# Mutating a nanobody against a Planctomycetota shikimate kinase

Target, shikimate kinase from Planctomycetota: MSPDAPSTLCLVGLRCVGKTTLGRRLAEHLSLPFVDLDDELEPDRAGPARSAGECLQDLGEEGFRDLESAALERVLKEEGARVVATGGGVVLRAANRELLRTRARCLWLHAPAEQLVLRAASDATVRPALSTGPPLEEWRAMEEERGEFYAEVSAARIDASGDQDEVLALLLAGI

Starting nanobody: EVQLVESGGGLVQAGGSLRLSCVASGITFGLEAMAWYRQPPGNERDWVATIAHDIIIYADSVKGRFTVSRDNAKNTLYLQMNSLEPEDTATYYCWDYQRNIWGQGTLVTVSS

This is the structural model for those sequences.
């Protein structure tokens, strides 16, 4: 048992790397609540909550990032330890990186861009007609753009390319 | 400095059992995350099991047959392998996650 065990664990990394699925399993093993940050974007909305994709489409990138930053602040300032799955772009704002560094222990889930392309294509159950996800060069560009930010906020980089059980074991080792 | 030494490998008939040991020097086990991996002849290294924070997770291929334990007083991690099958033939390694240190391995051969 670590004498400085973190109050809250955050999973960071590109989309389709498994943050939500693995985060839920990690929380179960630790007996902690699980939070998907994308579900916290509009806590007080009168109508049905929008998905992260709908928020991005309706509000544009800047509006979406405002919701994401507000959600991150609320979730990370909340009392009680939890496991939080974050969006792939949460690290783009310096204020968000400050919150992540000071209020959570972050674990960076990483998989090669080539694998993420395939995962996105196989997970296109919601948008079958128009998109199988971004092309490989966009995944590589995102990795290049964001990699330093993931490294900055994270206590460990976890190889998420393997079997889900092995990755969960690596996450448990990394806390 | 920090060293991991595996032992207990050998030749065993299918259906048999072996107990592997991994003795660590230069570290205190109680808070370390440790794992067992294996490398079948001519193949890539496969994950077998991990112990961290008193939680143990096993690969599907070994669940119910293999058991991990550790003895903090002896700085030793164990792998009890029961109901061995020829597919379990491999060199078995222990691994210290935090230091990324591997032992030299112990060969297990399961004959049919």
């Amino acid at each position: 048992m670590s004498p400085d065990a973190p109050s809250t664990l955050c999973l960071v990394g590109l989309r389709c790397v498994g943050k939500t699925t693995l985060g839920r399993r990690l929380a179960e093993h630790l007996s902690l609540p699980f939070v998907d940050l994308d579900d916290e974007l509009e806590p007080d909305r009168a109508g049905p909550a929008r998905s992260a994709g709908e928020c991005l489409q309706d509000l544009g990138e800047e509006g979406f990032r405002d919701l994401e930053s507000a959600a991150l602040e609320r979730v990370l300032k909340e009392e009680g330890a939890r496991v939080v799955a974050t969006g792939g772009g949460v690290v783009l704002r310096a204020a968000n990186r400050e919150l992540l560094r000071t209020r959570a222990r972050c674990l960076w889930l990483h998989a090669p861009a080539e694998q993420l392309v395939l995962r996105a294509a196989s997970d296109a159950t919601v948008r079958p007609a128009l998109s199988t996800g971004p092309p490989l060069e966009e995944w590589r560009a995102m990795e290049e753009e964001r990699g330093e930010f993931y490294a900055e906020v994270s206590a460990a980089r976890i190889d998420a390319s393997g079997d889900q059980d092995e990755v969960l074991a690596l996450l448990l080792a990394g806390i | 400095e920090v060293q991991l030494v595996e032992s207990g490998g050998g030749l065993v008939q299918a259906g048999g059992s072996l107990r592997l040991s991994c003795v660590a020097s230069g570290i205190t086990f109680g808070l370390e995350a440790m794992a067992w991996y294996r490398q079948p002849p001519g193949n890539e290294r496969d994950w077998v099991a991990t112990i961290a924070h008193d939680i143990i997770i096993y690969a599907d291929s070994v669940k119910g047959r293999f058991t991990v334990s550790r003895d903090n007083a002896k700085n030793t991690l164990y792998l009890q392998m029961n109901s061995l099958e020829p597919e379990d033939t491999a060199t078995y390694y222990c691994w210290d996650y935090q230091r990324n240190i591997w032992g030299q391995g112990t060969l297990v051969t399961v004959s049919s």

The site lies mainly on the target's C-terminal helix, from Asp165 to Ala173, and extends to the terminal Ile175 and to His29 on a neighbouring helix. Asp165 and Glu166 make one end acidic, while Leu168, Ala169, Leu170, Leu172 and Ala173 form a nonpolar surface.

The starting binder meets this surface with Ala33 from CDR1, with Thr50, Ala52, His53, Ile55 and Ile57 from CDR2, and with Trp95 and Tyr97 from CDR3. Its framework residues Tyr37, Trp47 and Asp60 face the acidic end. Numbering is sequential along each chain and follows no antibody scheme.

All structures and outcomes here come from computational prediction, and none from a laboratory measurement.

## Design 1: p.Ala33Leu

With p.Ala33Leu in CDR1, the nanobody is predicted to bind far more weakly than the starting design. Binder Ala33 rests against target Ala173, a close pairing of small side chains. With leucine there, the model finds no reliable placement for the binder. The likely reason is that the larger, branched side chain does not fit between the binder and the helix. The starting design remains the running best.

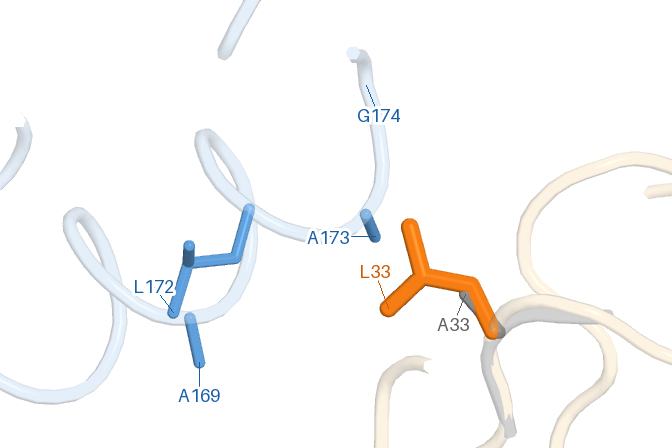
Close-up of p.Ala33Leu laid onto the earlier pose, with the old side chain in gray, the new one in orange, and target Ala169, Leu172, Ala173 and Gly174 in blue. Here and below, any dashes link polar atoms that lie close in one sampled model; the text counts only contacts that most of the models share.

## Design 2: p.Phe29Gly

The CDR1 mutation p.Phe29Gly gives a better predicted binder than the starting design. Neither phenylalanine nor glycine at binder position 29 makes a lasting contact with the target. Elsewhere, binder Trp95 loses its contact with target Leu170, and binder Tyr97 loses its contact with target Gly174.

These losses do not explain the gain. Removing the aromatic ring and freeing the backbone may let CDR1 settle differently. The mutation is carried forward in the new running best.

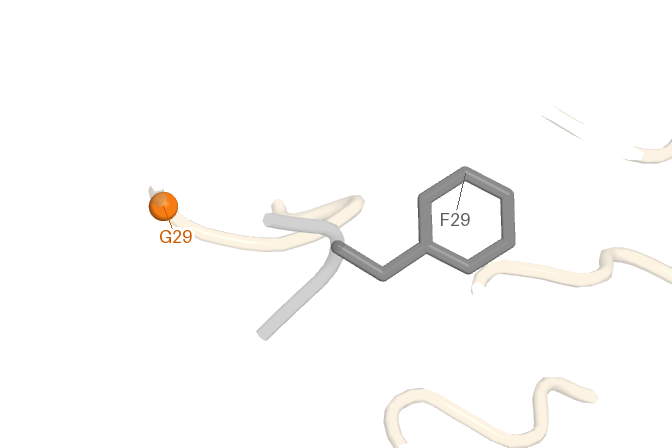
Close-up of p.Phe29Gly with the old binder laid onto the new pose and no target residue near enough to draw.

## Design 3: p.His53Arg

Predicted affinity is lower than that of the running best when p.His53Arg is made in CDR2. Binder His53 hydrogen-bonds to the backbone of target Leu172 and lies against Ile175. With Arg53, the binder adopts a different pose, in which the arginine hydrogen-bonds to target Ser31 and the backbone of Glu28 and leans on Glu28 and His29.

The long, charged side chain finds polar partners, but they apparently do not make up for leaving the original arrangement at the end of the helix. His53 stays.

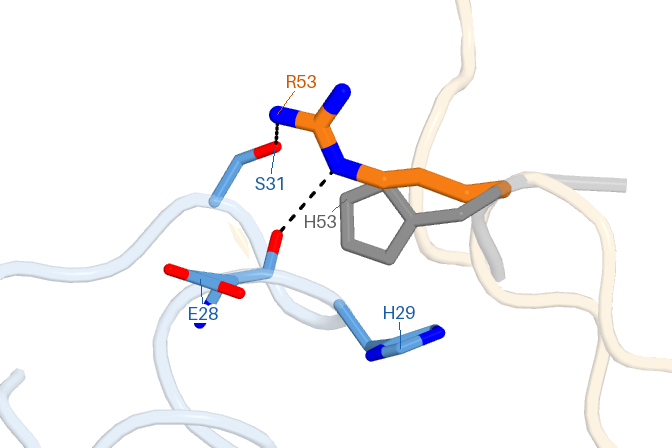
Close-up of p.His53Arg with target Glu28, His29 and Ser31, the old binder laid onto the new pose.

## Design 4: p.Ala33Thr

The design carrying p.Ala33Thr is a poorer predicted binder than the running best. Threonine at this CDR1 position touches target Ala173 just as alanine does. Binder Trp95 also regains its contact with target Leu170, and binder Tyr97 with target Gly174, so added contacts do not guarantee a better design.

Threonine brings a branch and a hydroxyl group next to a nonpolar partner. It seems small enough to preserve the interface, unlike leucine, while fitting less well than alanine. The mutation is dropped.

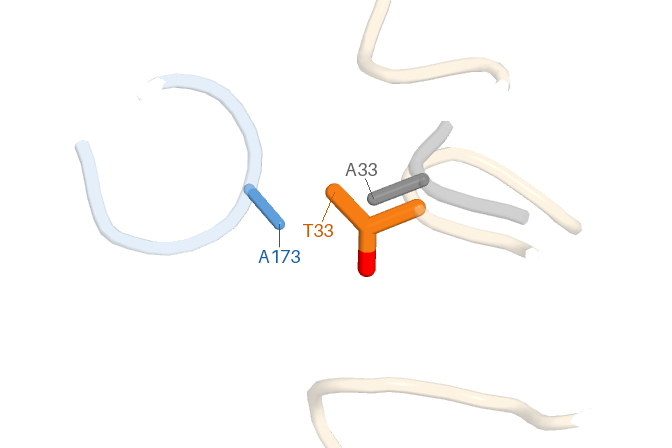
Close-up of p.Ala33Thr beside target Ala173.

## Design 5: p.Ile57Leu

By the model, p.Ile57Leu in CDR2 makes the nanobody less likely to bind than the running best. Binder Ile57 spans both helices of the site, touching target His29 as well as Asp165, Leu168 and Leu172. Leu57 keeps Leu168 and Leu172 and picks up Ala169, but gives up His29 and Asp165.

The effects spread: binder Tyr37 gains packing against target Glu166 and binder Trp95 against target Leu170, while binder His53 loses its hydrogen bond to the target Leu172 backbone. Since leucine and isoleucine match in size and are both nonpolar, the position of the branch probably matters here. Ile57 is retained.

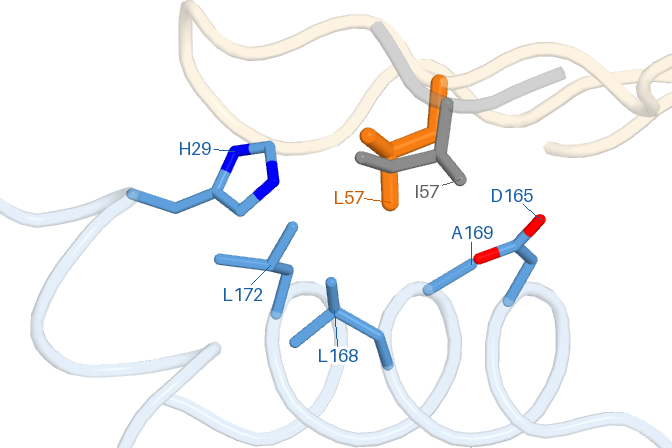
Close-up of p.Ile57Leu among target His29, Asp165, Leu168, Ala169 and Leu172.

## Design 6: p.Ala33Leu

Made this time on the Gly29 background, p.Ala33Leu gives a far lower predicted affinity than the running best. The contact between binder Ala33 and target Ala173 again gives way to a complex that cannot be modelled with confidence. Whatever glycine changes in CDR1, it does not appear to make room for leucine. The running best is unchanged.

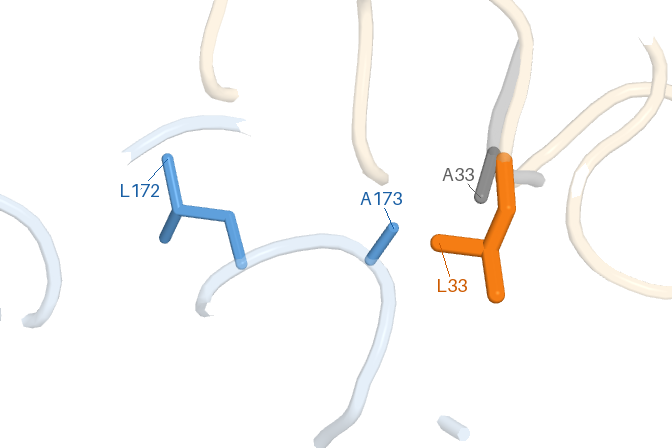
Close-up of p.Ala33Leu laid onto the earlier pose, next to target Leu172 and Ala173.

## Design 7: p.Ile57Arg

With p.Ile57Arg, the design is predicted to bind more weakly than the running best. The contacts of binder Ile57 with target His29, Asp165, Leu168 and Leu172 disappear, and the nanobody docks differently. Arg57 forms salt bridges with target Glu148 and Glu152 and lies against Phe149, but also comes close to the positive charge of the target's own Arg97.

A charged side chain probably suits the largely nonpolar original patch poorly, and the salt bridges at the new location do not rescue the design. The mutation is not kept.

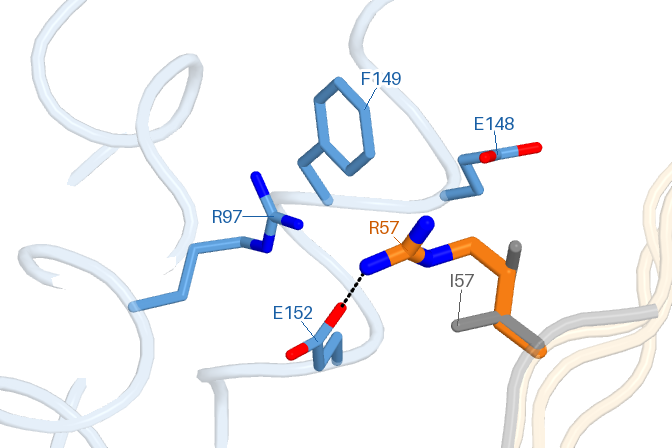
Close-up of p.Ile57Arg with target Arg97, Glu148, Phe149 and Glu152, the old binder laid onto the new pose.

## Design 8: p.Tyr58Phe

The CDR2 mutation p.Tyr58Phe leaves predicted affinity about level with the running best. Binder Tyr58 only grazes target Asp165, and Phe58 does the same. The ring is preserved and only the hydroxyl is removed, which suggests that this group contributes little at the edge of the interface. The running best keeps Tyr58.

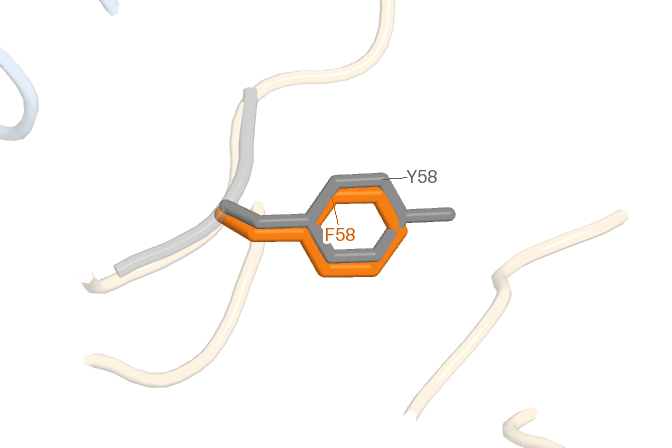
Close-up of p.Tyr58Phe, with no target residue close enough to appear.

## Design 9: p.Tyr97Ala

In CDR3, p.Tyr97Ala produces a far poorer predicted binder than the running best. Binder Tyr97 covers target Leu170 and Ala173, whereas the alanine variant has no dependable docked arrangement. An aromatic ring offers a broad face to these nonpolar residues, and a methyl group probably cannot reach across them. Tyr97 stays.

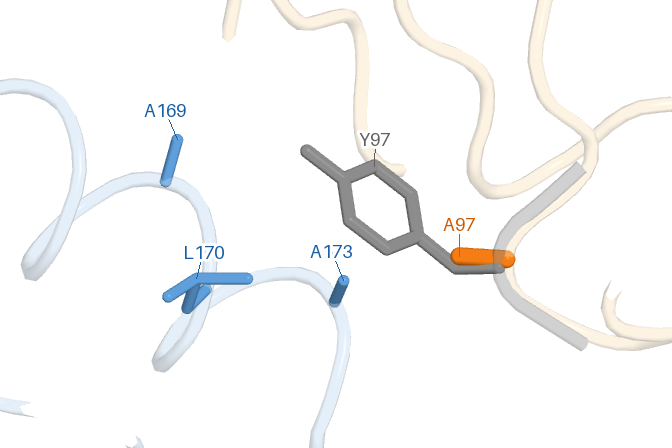
Close-up of p.Tyr97Ala laid onto the earlier pose, with target Ala169, Leu170 and Ala173.

## Design 10: p.Ile57His

The model makes the p.Ile57His design far less likely to bind than the running best. Where binder Ile57 fits among target His29, Asp165, Leu168 and Leu172, histidine leaves the binder's position uncertain. Its flat, polar ring is probably a poor substitute for a branched hydrocarbon against the target's leucines. Together with the leucine and arginine results, this suggests that position 57 depends on both shape and nonpolar character. The mutation is discarded.

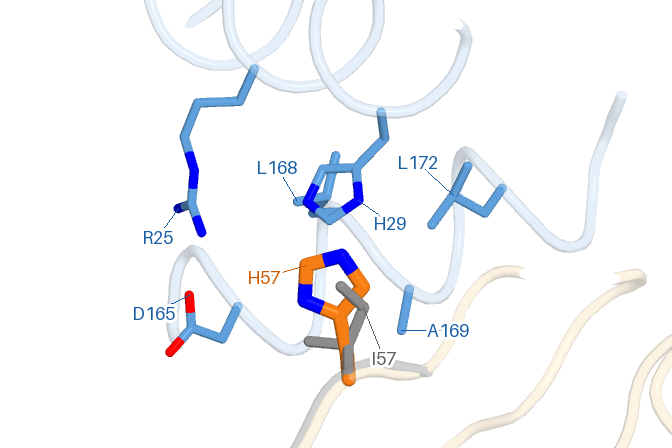
Close-up of p.Ile57His laid onto the earlier pose, with target Arg25, His29, Asp165, Leu168, Ala169 and Leu172.

## Design 11: p.Ala33Met

Predicted affinity falls far below that of the running best with p.Ala33Met. Alanine's close approach to target Ala173 is replaced by an unreliable model of the complex. Methionine is unbranched and flexible, yet it fares much as leucine does, which points to size as the main constraint at binder position 33. The milder loss with the smaller threonine fits that reading. Ala33 is retained.

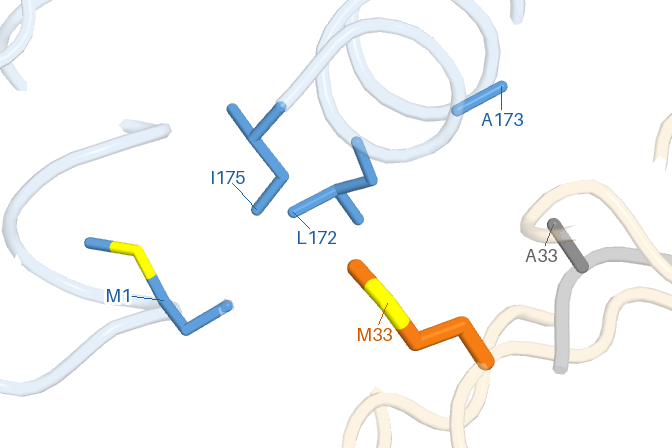
Close-up of p.Ala33Met with target Met1, Leu172, Ala173 and Ile175.

## Design 12: p.Ile55Leu

The nanobody with p.Ile55Leu in CDR2 is predicted to bind far more weakly than the running best. Binder Ile55 bridges target His29 and Leu172, partners it shares with binder Ile57. The leucine variant yields no trustworthy pose, so its contacts cannot explain the size of the loss. Moving the branch away from the backbone may spoil the fit or change the shape that CDR2 prefers. Ile55 stays.

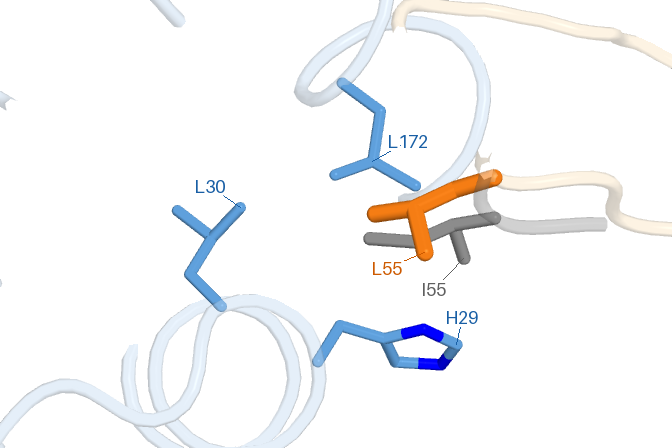
Close-up of p.Ile55Leu beside target His29, Leu30 and Leu172.

## Design 13: p.Ile56Pro

With p.Ile56Pro in CDR2, the nanobody is predicted to bind more tightly than the running best. Neither isoleucine nor proline at binder position 56 holds a persistent contact with the target, so direct packing does not account for the gain.

The position lies between binder Ile55 and Ile57. Proline restricts the backbone and may hold those neighbours in a shape that suits target His29 and Leu172. This design becomes the running best, carrying p.Phe29Gly + p.Ile56Pro.

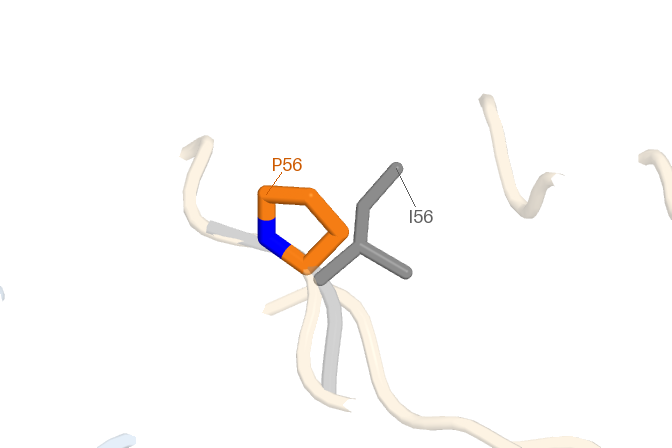
Close-up of p.Ile56Pro, with no target residue within drawing range.

## Design 14: p.Pro56Thr

At the same position, p.Pro56Thr gives a poorer predicted binder than the new running best. Binder Pro56 has no stable target contact, and Thr56 merely brushes target His29. Threonine, like the original isoleucine, lacks the ring that constrains proline's backbone. Both fare worse than proline, which is consistent with a role in shaping the loop. Pro56 is kept.

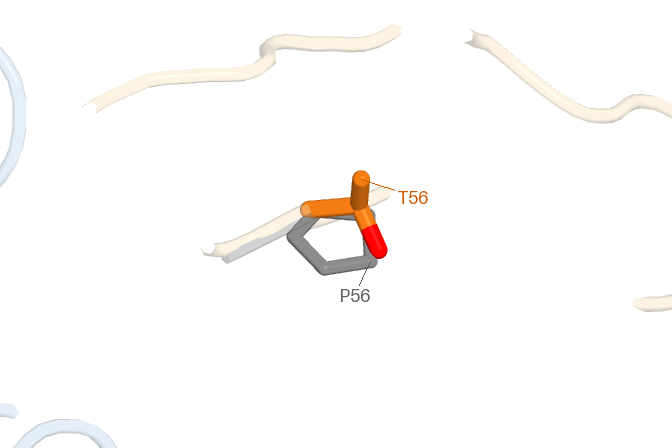
Close-up of p.Pro56Thr, with no target residue near enough to be shown.

## Design 15: p.Tyr97Leu

The CDR3 mutation p.Tyr97Leu leaves the design far less likely to bind than the running best, by the model. Binder Tyr97 reaches both target Leu170 and Ala173. Leu97 keeps only Ala173, and the pose shifts. Given the similar loss with alanine, nonpolar character alone seems insufficient here, and the reach or flat face of tyrosine probably matters. Neither mutation separates the role of the ring from that of its hydroxyl. Tyr97 is retained.

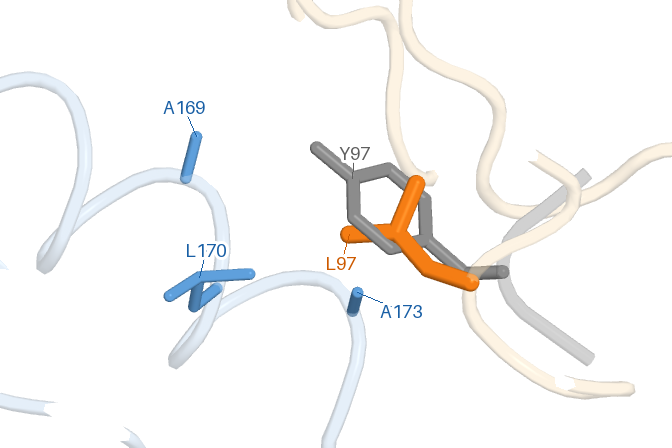
Close-up of p.Tyr97Leu with target Ala169, Leu170 and Ala173.

## Final design: p.Phe29Gly + p.Ile56Pro

The best design overall: EVQLVESGGGLVQAGGSLRLSCVASGITGGLEAMAWYRQPPGNERDWVATIAHDIPIYADSVKGRFTVSRDNAKNTLYLQMNSLEPEDTATYYCWDYQRNIWGQGTLVTVSS

This nanobody is a far better predicted binder than the starting one, although its modelled interface is only moderately confident. Each retained mutation improves the prediction in its own step, yet neither residue is in steady contact with the target.

Most of the starting interface persists. Binder Lys63 now forms a salt bridge with target Asp165, against which binder Ile57 no longer packs. Binder His53 still touches target Ile175 but lacks its hydrogen bond to Leu172. The contacts of binder Trp95 with target Leu170 and of binder Tyr97 with target Gly174 are also absent.

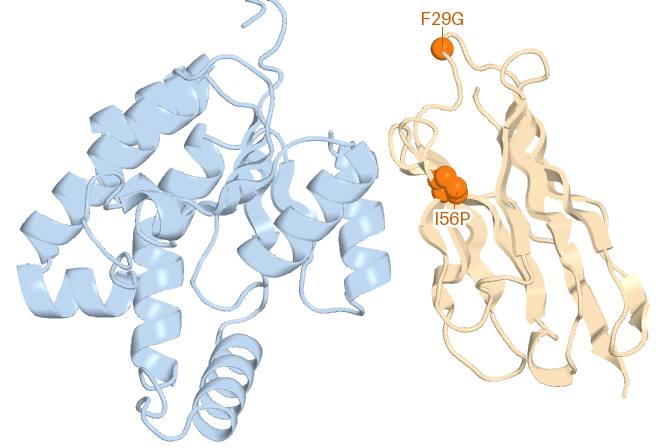
The whole final complex, with the target in pale blue, the binder in pale orange, and the sites of p.Phe29Gly + p.Ile56Pro as orange spheres.

## What this target wants from a binder

The predictions favor a closely fitted, mostly nonpolar surface against the target's C-terminal helix. On the binder, that means a small alanine at position 33 opposite target Ala173, isoleucines at 55 and 57 against target His29 and Leu172, and a broad tyrosine at 97 over target Leu170 and Ala173. Histidine is preferred to arginine at binder position 53, beside target Ile175. Away from direct contact, the predictions favor glycine at binder position 29 and proline at 56, probably through loop shape.

Binder Tyr37, Trp47 and Lys63 cover the acidic end of the site, while Thr50 and Ala52 meet target Ala169 and Leu172. None of these binder positions is mutated, so their preferences remain open. The same holds for binder Asp60, which sits near the like charge of target Asp165.

The predictions disfavor added bulk at binder position 33, arginine or histidine at 57, and smaller aliphatic side chains at 97. They also disfavor leucine in place of either contacting isoleucine, however conservative that exchange looks.